# Design review: a minibinder against a strictosidine synthase domain

The starting design was a 70-residue minibinder that laid its first strand alongside a strand of the target, with a helix resting beside the pair. The target was a strictosidine synthase conserved region domain-containing protein from Ranunculales. Every structure and outcome here was computed, and nothing was measured.

Target: MVGFSSGRRGGFWREFAYTGQYRVRALCDGNRYPALERICGRPLGIKFNKQTCDLYIADAYFGIVRVGRNGGAATRLVSSAEGVPFKFTNNLDIHPDTGVLYFTDSSTRFTRMDHFGVTSSGDSTGRLMKYDPQTGEVTVLQSRLKFANGVVLSKNNDYILAEATGLIGL

Starting design: MEIGPVTIVEINDDDVDEELEKEAIEDAIEMIRKRLKKEGKKIKSISVTRERAKDGKLMLVLTYTTEPAN

Predicted structure:
């Protein structure tokens, strides 16, 4: 059972879908061993595109993945930007009209399993990004973030808000 | 050199006026206050830096310091 909050924010829906073709059911179902996250995945952000009923997941290890309306194995959409792989994909939100995904990668050096390394090392490789489903393009909106984390669209969808524990380079 | 914690706002509308920018800043500050309240903290100081994101949109970088509530 995943240690996330309960309710409608993804905890109840995890058993409906899994993050792609890498899932080994006998090993991963009911996973209680953190070391297995790199094999089984760790969904950290979950949102529906209301128009298509597709489920989008920010999986800490597998990047941005999509599950079709019928559930099952996820399709990997994005796992790198500007030639740099995601290591700790943390959260996402979706613009309801354009389908654009806004998401974070907390570090290019440390995975979720090694999250203490993000804070203890002073890592500043976090990124805020967007993915355009019509073009397939990934754009890095902000880099040099420390532990990039949450992202959310405003009520009227005319701006996004994202959080990090720091920023380097100004 | 390091600034933190930070809240990033990107205005994804090309028609940014003063009212929209002010609304976005106020929304970001309120989100920060709600999070800090759970930690027993409040904002001590805050500043806003304006930037252009790679996609040409306006980006606001809110940096702030905290102090204990009460």
């Amino acid at each position: 059972m995943v240690g996330f909050s309960s309710g409608r924010r993804g905890g109840f829906w995890r058993e409906f879908a899994y993050t792609g073709q890498y899932r080994v059911r006998a090993l991963c179902d009911g996973n209680r061993y953190p070391a297995l996250e790199r094999i089984c995945g760790r969904p950290l952000g979950i949102k529906f595109n209301k128009q298509t009923c597709d489920l989008y997941i920010a999986d800490a290890y597998f990047g941005i993945v999509r599950v079709g309306r019928n559930g099952g194995a996820a399709t990997r959409l994005v796992s790198s930007a500007e030639g740099v792989p995601f290591k700790f994909t943390n959260n996402l939100d979706i613009h309801p009209d354009t389908g654009v995904l806004y998401f974070t990668d907390s570090s290019t050096r440390f995975t979720r399993m090694d999250h203490f390394g993000v804070t203890s090392s002073g890592d500043s490789t976090g990124r805020l990004m967007k993915y355009d489903p019509q073009t397939g393009e990934v754009t890095v909106l902000q880099s040099r973030l420390k532990f990039a984390n949450g992202v959310v669209l405003s009520k009227n969808n005319d701006y996004i808000l994202a959080e990090a524990t720091g920023l380097i380079g100004l | 050199m390091e600034i933190g914690p930070v809240t990033i706002v990107e205005i994804n509308d090309d028609d940014v006026d003063e009212e929209l920018e002010k609304e976005a800043i106020e929304d970001a500050i309120e989100m920060i206050r709600k999070r800090l309240k759970k930690e027993g903290k409040k904002i001590k100081s805050i500043s806003v830096t304006r930037e252009r994101a790679k996609d040409g949109k306006l980006m606001l970088v809110l940096t702030y310091t905290t102090e204990p509530a009460n």

Binder I3, V6, I8, E10 and N12 made backbone hydrogen bonds with target L167, A164, A162, I160 and D158, respectively. Binder V9 and I11, together with L20, A24 and D27 on the helix, surrounded target Y159. Farther along the helix, M31 lay against target L161 and E163, and R35 formed a salt bridge with E163. In a binder loop, K54 and D55 paired with the opposite charges of target E82 and K130.

Each round applied its swaps to the current lead, initially the starting design, and was compared with it. Throughout, residues numbered above 70 belong to the target and the rest to the binder.

## Round 1: V9M+I11Y

V9M+I11Y sharply reduced predicted binding. On the first strand, M9 still touched target Y159 and L161, and Y11, just past the strand's end, still touched Y159. However, helix residues L20 and M31 lost contact with Y159 and E163, respectively. The longer side chains may have crowded the helix, though neither swap could be blamed separately.

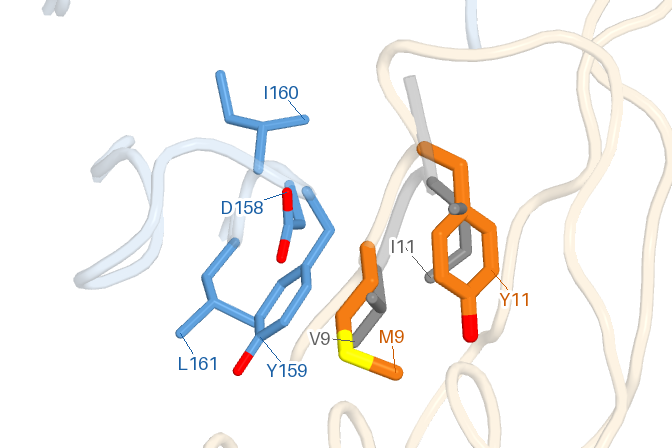
V9M+I11Y beside target D158, Y159, I160 and L161, with old side chains in gray, new ones in orange and target residues in blue. Only one of the repeated predictions is pictured each time, with dashes for its possible hydrogen bonds; the discussion ignores those that don't recur across predictions.

## Round 2: M1W+I11K

With M1W+I11K, predicted binding was greatly reduced. The terminal M1 had only grazed target L167 and L170, whereas I11 had rested against Y159. The variant could not be placed on the target with confidence, so its contacts offered no explanation. Putting a charge where a nonpolar side chain had met the tyrosine was one possible cost.

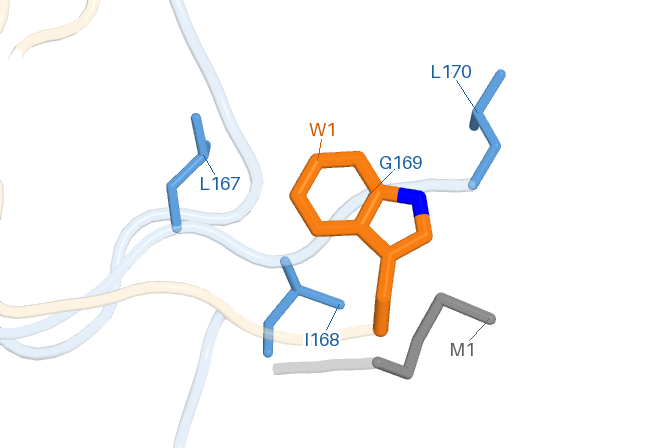
M1W with target L167, I168, G169 and L170.

## Round 3: E10Q+K54A

Predicted binding was essentially unchanged by E10Q+K54A, and the pair was not kept. Q10 preserved the backbone bond to target I160 and the contacts with L141 and I160. A54 gave up the salt bridge to E82, and neighboring D55 lost touch with L141. Neither the charge at position 10 nor that bridge appeared essential in this pose.

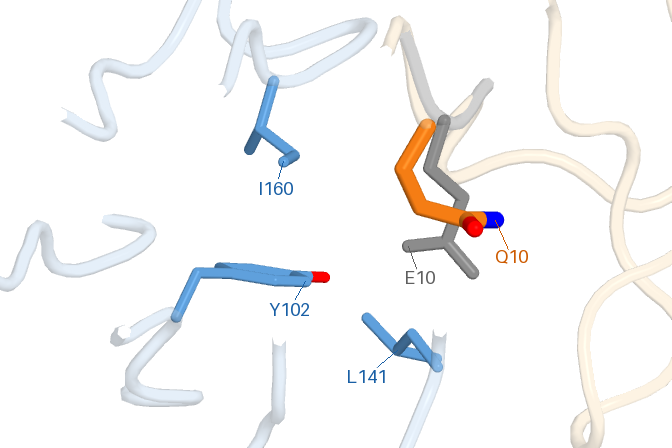
E10Q with target Y102, L141 and I160.

## Round 4: V9F+I11D

V9F+I11D left predicted binding much reduced. Neither new residue kept a stable hold on the target, where V9 had met Y159 and L161 and I11 had met Y159. The binder shifted, losing the backbone bond from I3 to L167 and gaining one from K54 to L141. A bulky ring and a carboxylate probably made a poor match for a surface previously covered by compact nonpolar groups.

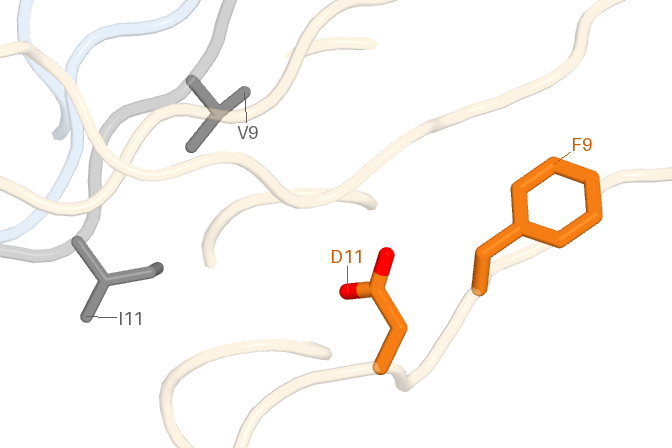
V9F+I11D, with the old binder laid onto the new pose and no target residue close enough to draw.

## Round 5: E2G+D55S

The swaps E2G+D55S reduced predicted binding. Near the start of the first strand, E2 had touched target K146 and I168, while D55 in the loop had touched L141 and formed a salt bridge with K130. Neither replacement engaged the target consistently, and the bond from I3 to L167 also disappeared. Glycine may have loosened the strand, or the lost charge pair may have mattered.

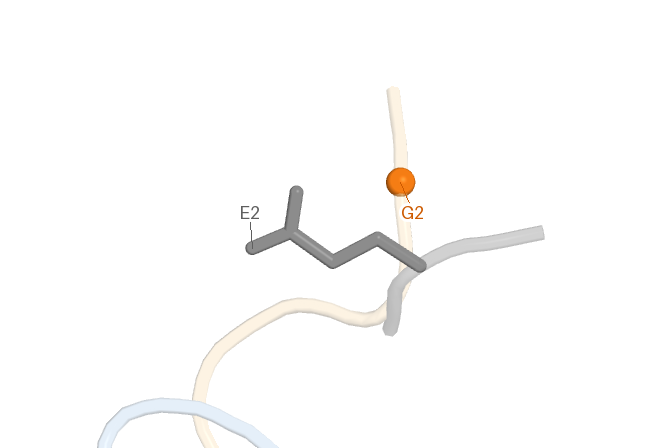
E2G, with the old binder laid onto the new pose and no target residue near enough to show.

## Round 6: V9I+A24I

Predicted binding was reduced after V9I+A24I. Both isoleucines touched target Y159, as their predecessors had, but position 9 lost L161. Binder I11 and L20 also came away from Y159. Adding bulk from both strand and helix may have overfilled the space around the tyrosine, even though the chemistry stayed hydrophobic.

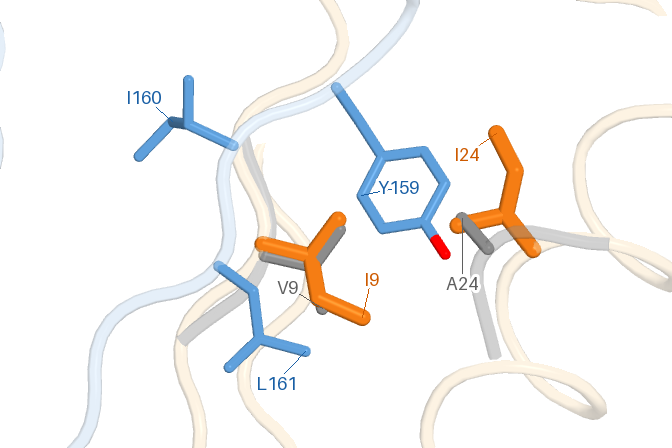
V9I+A24I next to target Y159, I160 and L161.

## Round 7: I46L

I46L made no appreciable difference to predicted binding and was set aside. This position on the second strand had no lasting target contact with either side chain. Binder P5 lost its contact with target T165, at no evident cost.

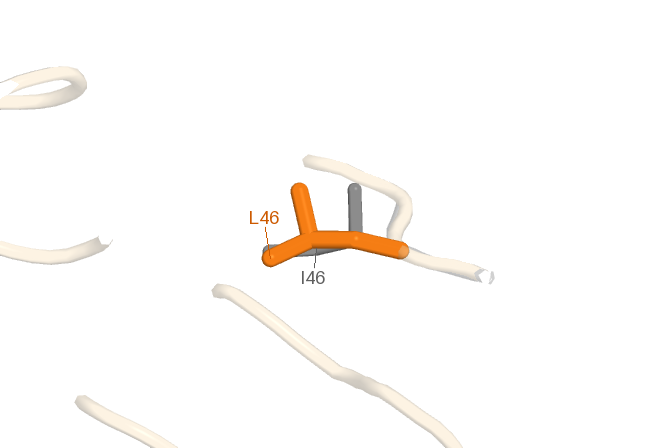
I46L, with no target residue close enough to draw.

## Round 8: D13N+L20E

D13N+L20E brought a large reduction in predicted binding. Loop residue D13 had only brushed target D158, and N13 made no consistent contact. On the helix, L20 had covered D158 and Y159, but E20 merely skimmed the tyrosine. Losing that cover while placing an acid near D158 was a plausible cause, although D13N could have contributed.

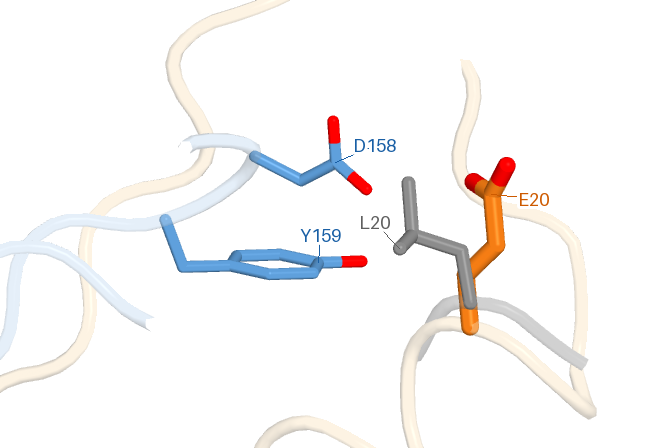
L20E beside target D158 and Y159.

## Round 9: G4N+V6I

After G4N+V6I, predicted binding was strongly reduced. Like the glycine, N4 made only glancing contact with target T165 and G166. I6 still touched A164 but lost valine's backbone bond to it and its contact with G166. The bond from I3 to L167 went too, suggesting that the larger residues disturbed this end of the strand pairing.

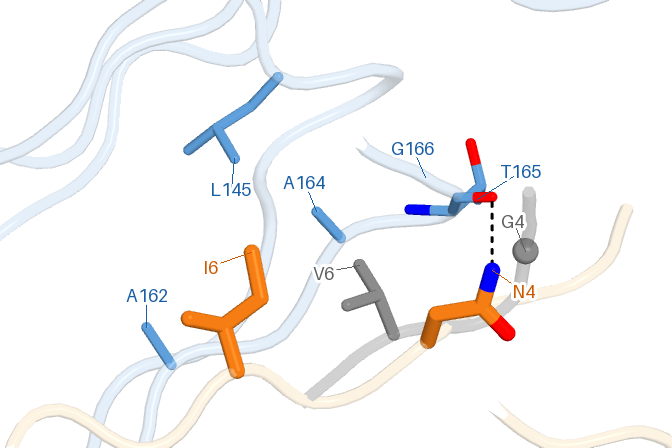
G4N+V6I with target L145, A162, A164, T165 and G166, the old binder laid onto the new pose.

## Round 10: L20Y+R35D

The helix swaps L20Y+R35D reduced predicted binding by a wide margin. Y20 formed a hydrogen bond to the backbone of target D158 but gave up leucine's contact with Y159. D35 replaced the salt bridge to E163 with two negative charges close together. Either change could have hurt, and the new hydrogen bond evidently did not compensate.

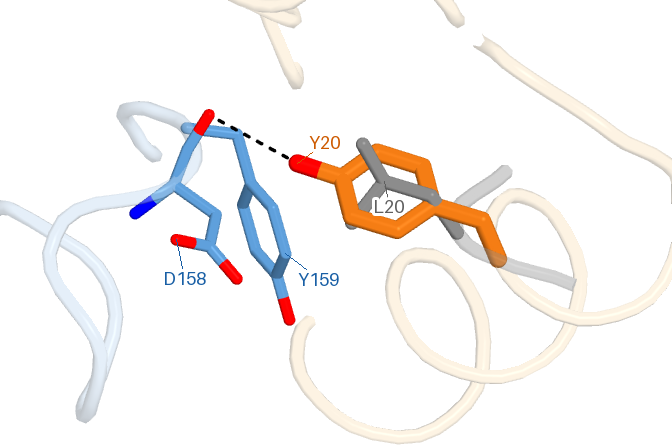
L20Y beside target D158 and Y159.

## Round 11: P5Q

P5Q improved predicted binding, and the variant became the current lead. P5 had rested against target T165, whereas Q5 made a backbone hydrogen bond with A164. The binder shifted: T7 now bonded to the backbone of A162 and also made a hydrogen bond with Q142. E2 left K146 and I168, and I3 lost its bond to L167.

Target A164 and A162 had previously paired with V6 and I8, so the strand had slipped in register by one residue. Proline has no backbone NH to donate, and removing it probably allowed this new pairing. The slip also gave the strand's side chains different neighbors, so earlier lessons about those positions no longer necessarily applied.

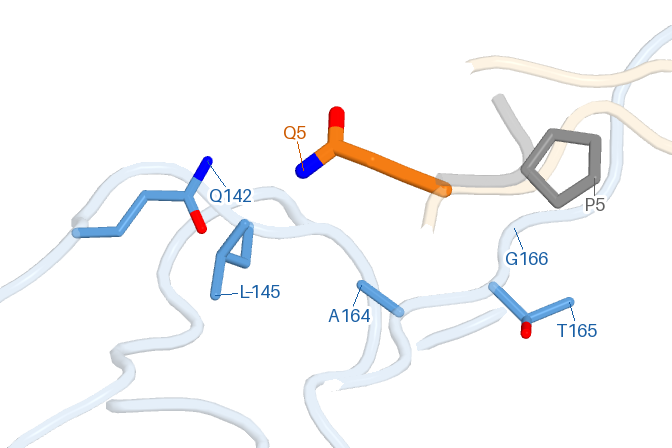
P5Q with target Q142, L145, A164, T165 and G166.

## Round 12: I3E+I8V

Predicted binding stayed about level with I3E+I8V, so neither swap was retained. I3 had lightly touched target T165 and I168, while E3 made a backbone bond with G166. V8 kept isoleucine's contacts with Y159 and L161, and V6 gained one with L161. A slightly smaller branched side chain seemed adequate at position 8.

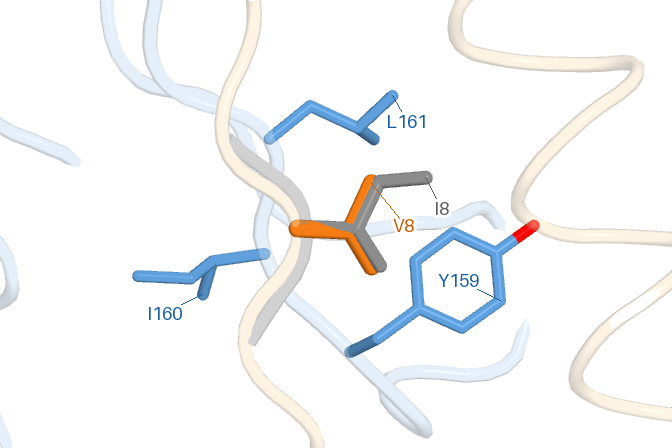
I8V against target Y159, I160 and L161.

## Round 13: E10F+I46L

E10F+I46L improved predicted binding, and both swaps passed into the current lead. In the shifted register, E10 had only skirted target D158 and Y159, but F10 settled against Y159. L46 remained away from the interface. V6 gained contact with L161, while I11 lost L153 and I160, and N12 lost a hydrogen bond to D158.

An aromatic ring plausibly suited the tyrosine better than an acid close to D158. Since I46L alone had been neutral, E10F was the likelier source of the gain, although that comparison came from the earlier pose.

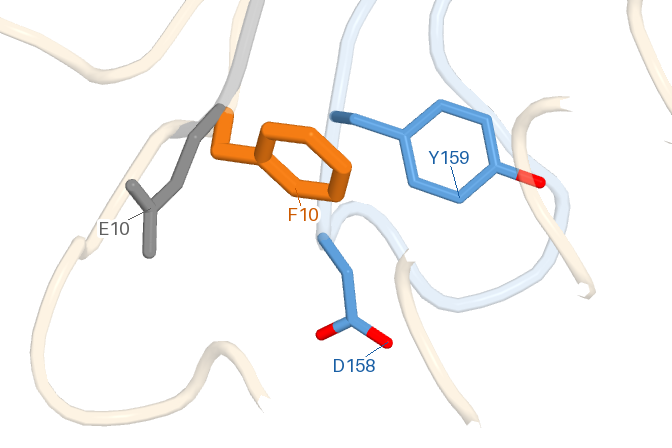
E10F beside target D158 and Y159.

## Round 14: Q5L

Q5L left predicted binding practically unchanged and was not adopted. L5 kept the backbone bond with target A164 and added side-chain contact there, while V6 lost touch with L161. That such different side chains performed alike supported the inference that position 5 contributed mainly through its backbone.

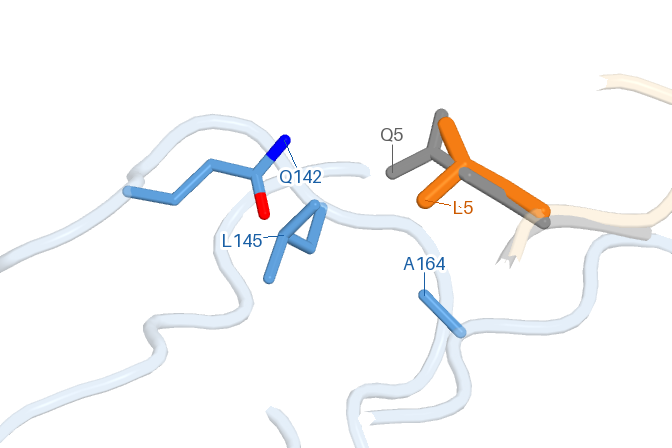
Q5L with target Q142, L145 and A164.

## Round 15: I3V+T65S

With I3V+T65S, predicted binding was much as before, and the current lead stood. I3, which in this lead made a backbone bond with target G166, gave way to a valine only loosely touching T165, G166 and I168. Position 65 on the third strand stayed out of the interface. The bond near the binder's tip therefore appeared dispensable.

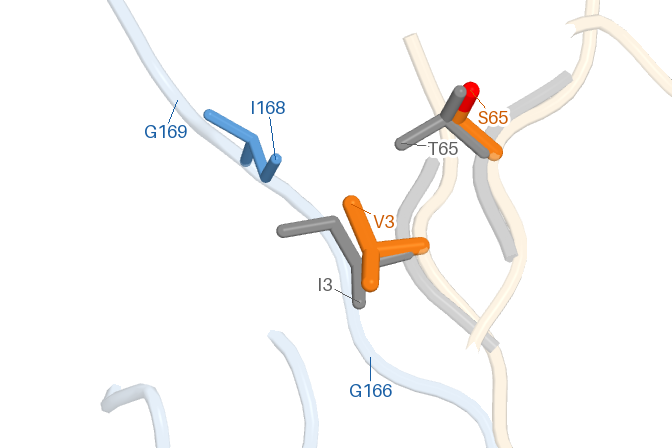
I3V+T65S, with target G166, I168 and G169 drawn.

## Round 16: V9E+F10P

V9E+F10P reduced predicted binding. E9 kept the backbone bond with target I160 and added a hydrogen bond to Q142, but lost valine's nonpolar contact with I160. P10 still touched Y159, while V6 lost L161, I11 lost H95 and L20 lost D158. The charge beside I160, the missing aromatic ring and proline's poor fit in a strand were all possible causes.

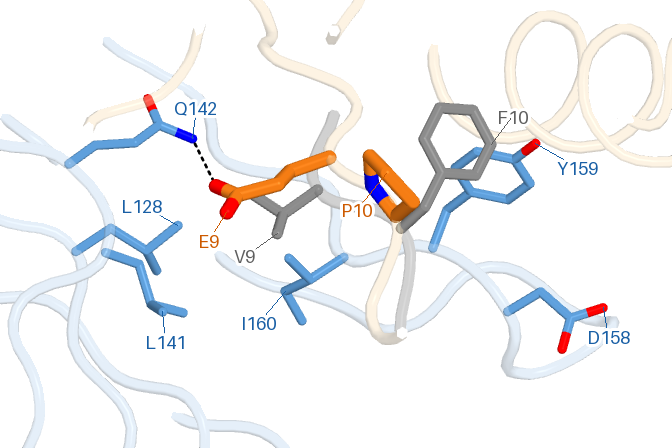
V9E+F10P with target L128, L141, Q142, D158, Y159 and I160.

## Round 17: E23Q

Predicted binding was effectively unchanged by E23Q, which was not carried forward. On the helix, E23 had just reached target N156 and Y159, and Q23 brushed only Y159. The charge at this peripheral position seemed to matter little.

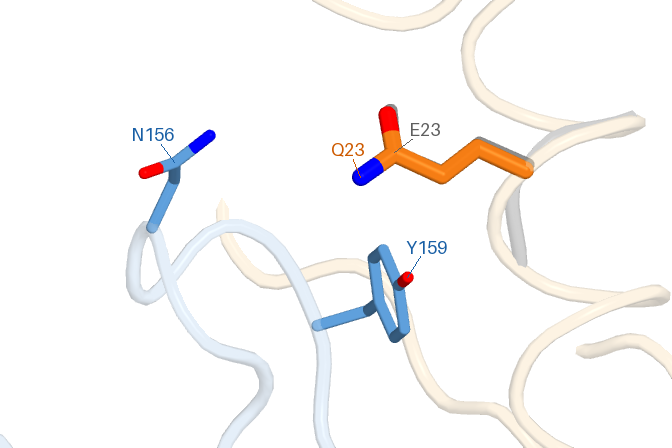
E23Q near target N156 and Y159.

## Round 18: L20K

L20K produced no clear change in predicted binding, so leucine stayed. K20 kept the contact with target D158 and added a salt bridge to it, but no longer lay against Y159. The favorable charge pair may have roughly offset the lost nonpolar contact.

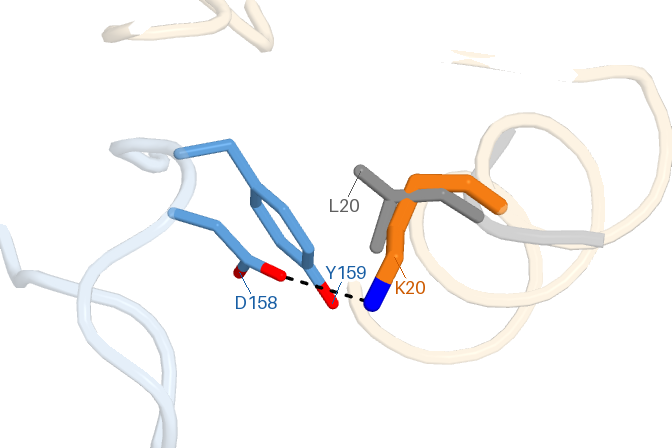
L20K beside target D158 and Y159.

## Round 19: Q5S+A53K

Under Q5S+A53K, predicted binding was reduced. S5 preserved the backbone bond with target A164. On the second strand, K53 exchanged alanine's nonpolar contact with L141 for a hydrogen bond to that residue's backbone. K54 lost V140 and its salt bridge to E82, and T7 lost its hydrogen bond to Q142, although R35 gained a bridge to E163. The long lysine may have unsettled the adjoining loop, but a cost from serine could not be excluded.

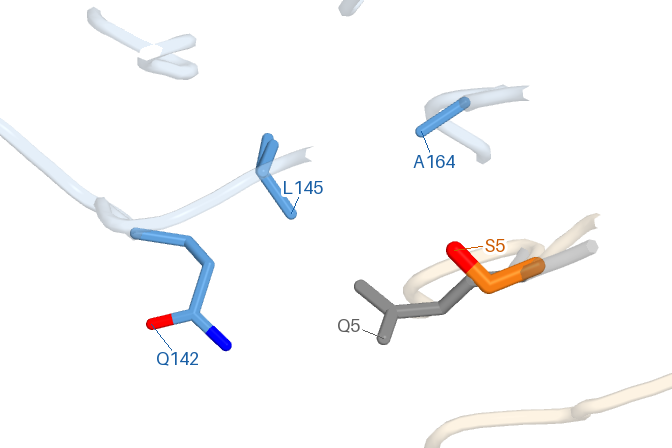
Q5S with target Q142, L145 and A164.

## The final design: P5Q+E10F+I46L

The best design was the one from round 13, carrying P5Q+E10F+I46L. Its predicted binding was greatly improved over the start, and its interface was modelled with confidence.

Final design: MEIGQVTIVFINDDDVDEELEKEAIEDAIEMIRKRLKKEGKKIKSLSVTRERAKDGKLMLVLTYTTEPAN

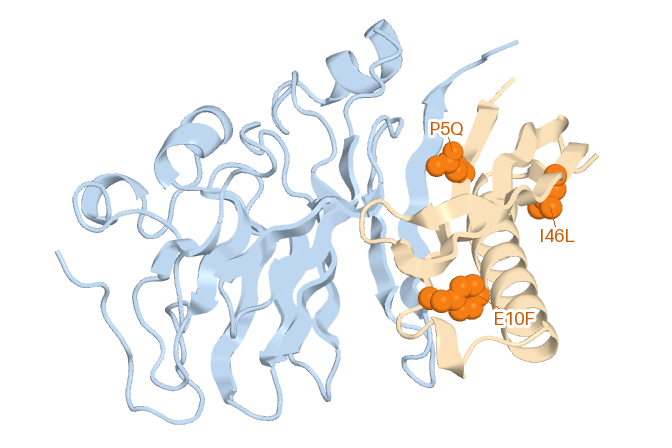
The whole final complex, with the target in pale blue, the binder in pale orange and the side chains that differ from the start as orange spheres.

## What this target wants from a binder

The predictions favored a strand whose backbone paired with the target's, with binder Q5, T7, V9 and I11 bonded to target A164, A162, I160 and D158. Position 5 accepted glutamine or leucine, and proline was best avoided there. The preferred arrangement also placed a small polar threonine at position 7 against target Q142 and a nonpolar valine at position 9 against I160.

Target Y159 and L161 formed the main side-chain anchor. The favored cover combined isoleucine or valine at position 8, phenylalanine at 10 and isoleucine at 11 with L20, A24, D27 and M31 on the helix, where D27 supplied a hydrogen bond to the tyrosine. Lysine could replace leucine at position 20 by pairing with target D158. A second patch around target L141 held a small A53, with K54 and D55 matching the charges of target E82 and K130. Conservative swaps at positions 3, 23, 46 and 65 were tolerated.

The predictions argued against acids facing target D158 or E163, extra bulk where strand and helix met over Y159, and charges or proline in the middle of the strand's nonpolar stretch. These warnings came from paired swaps, several in the earlier register, so they describe risky combinations more firmly than they rule out any single residue.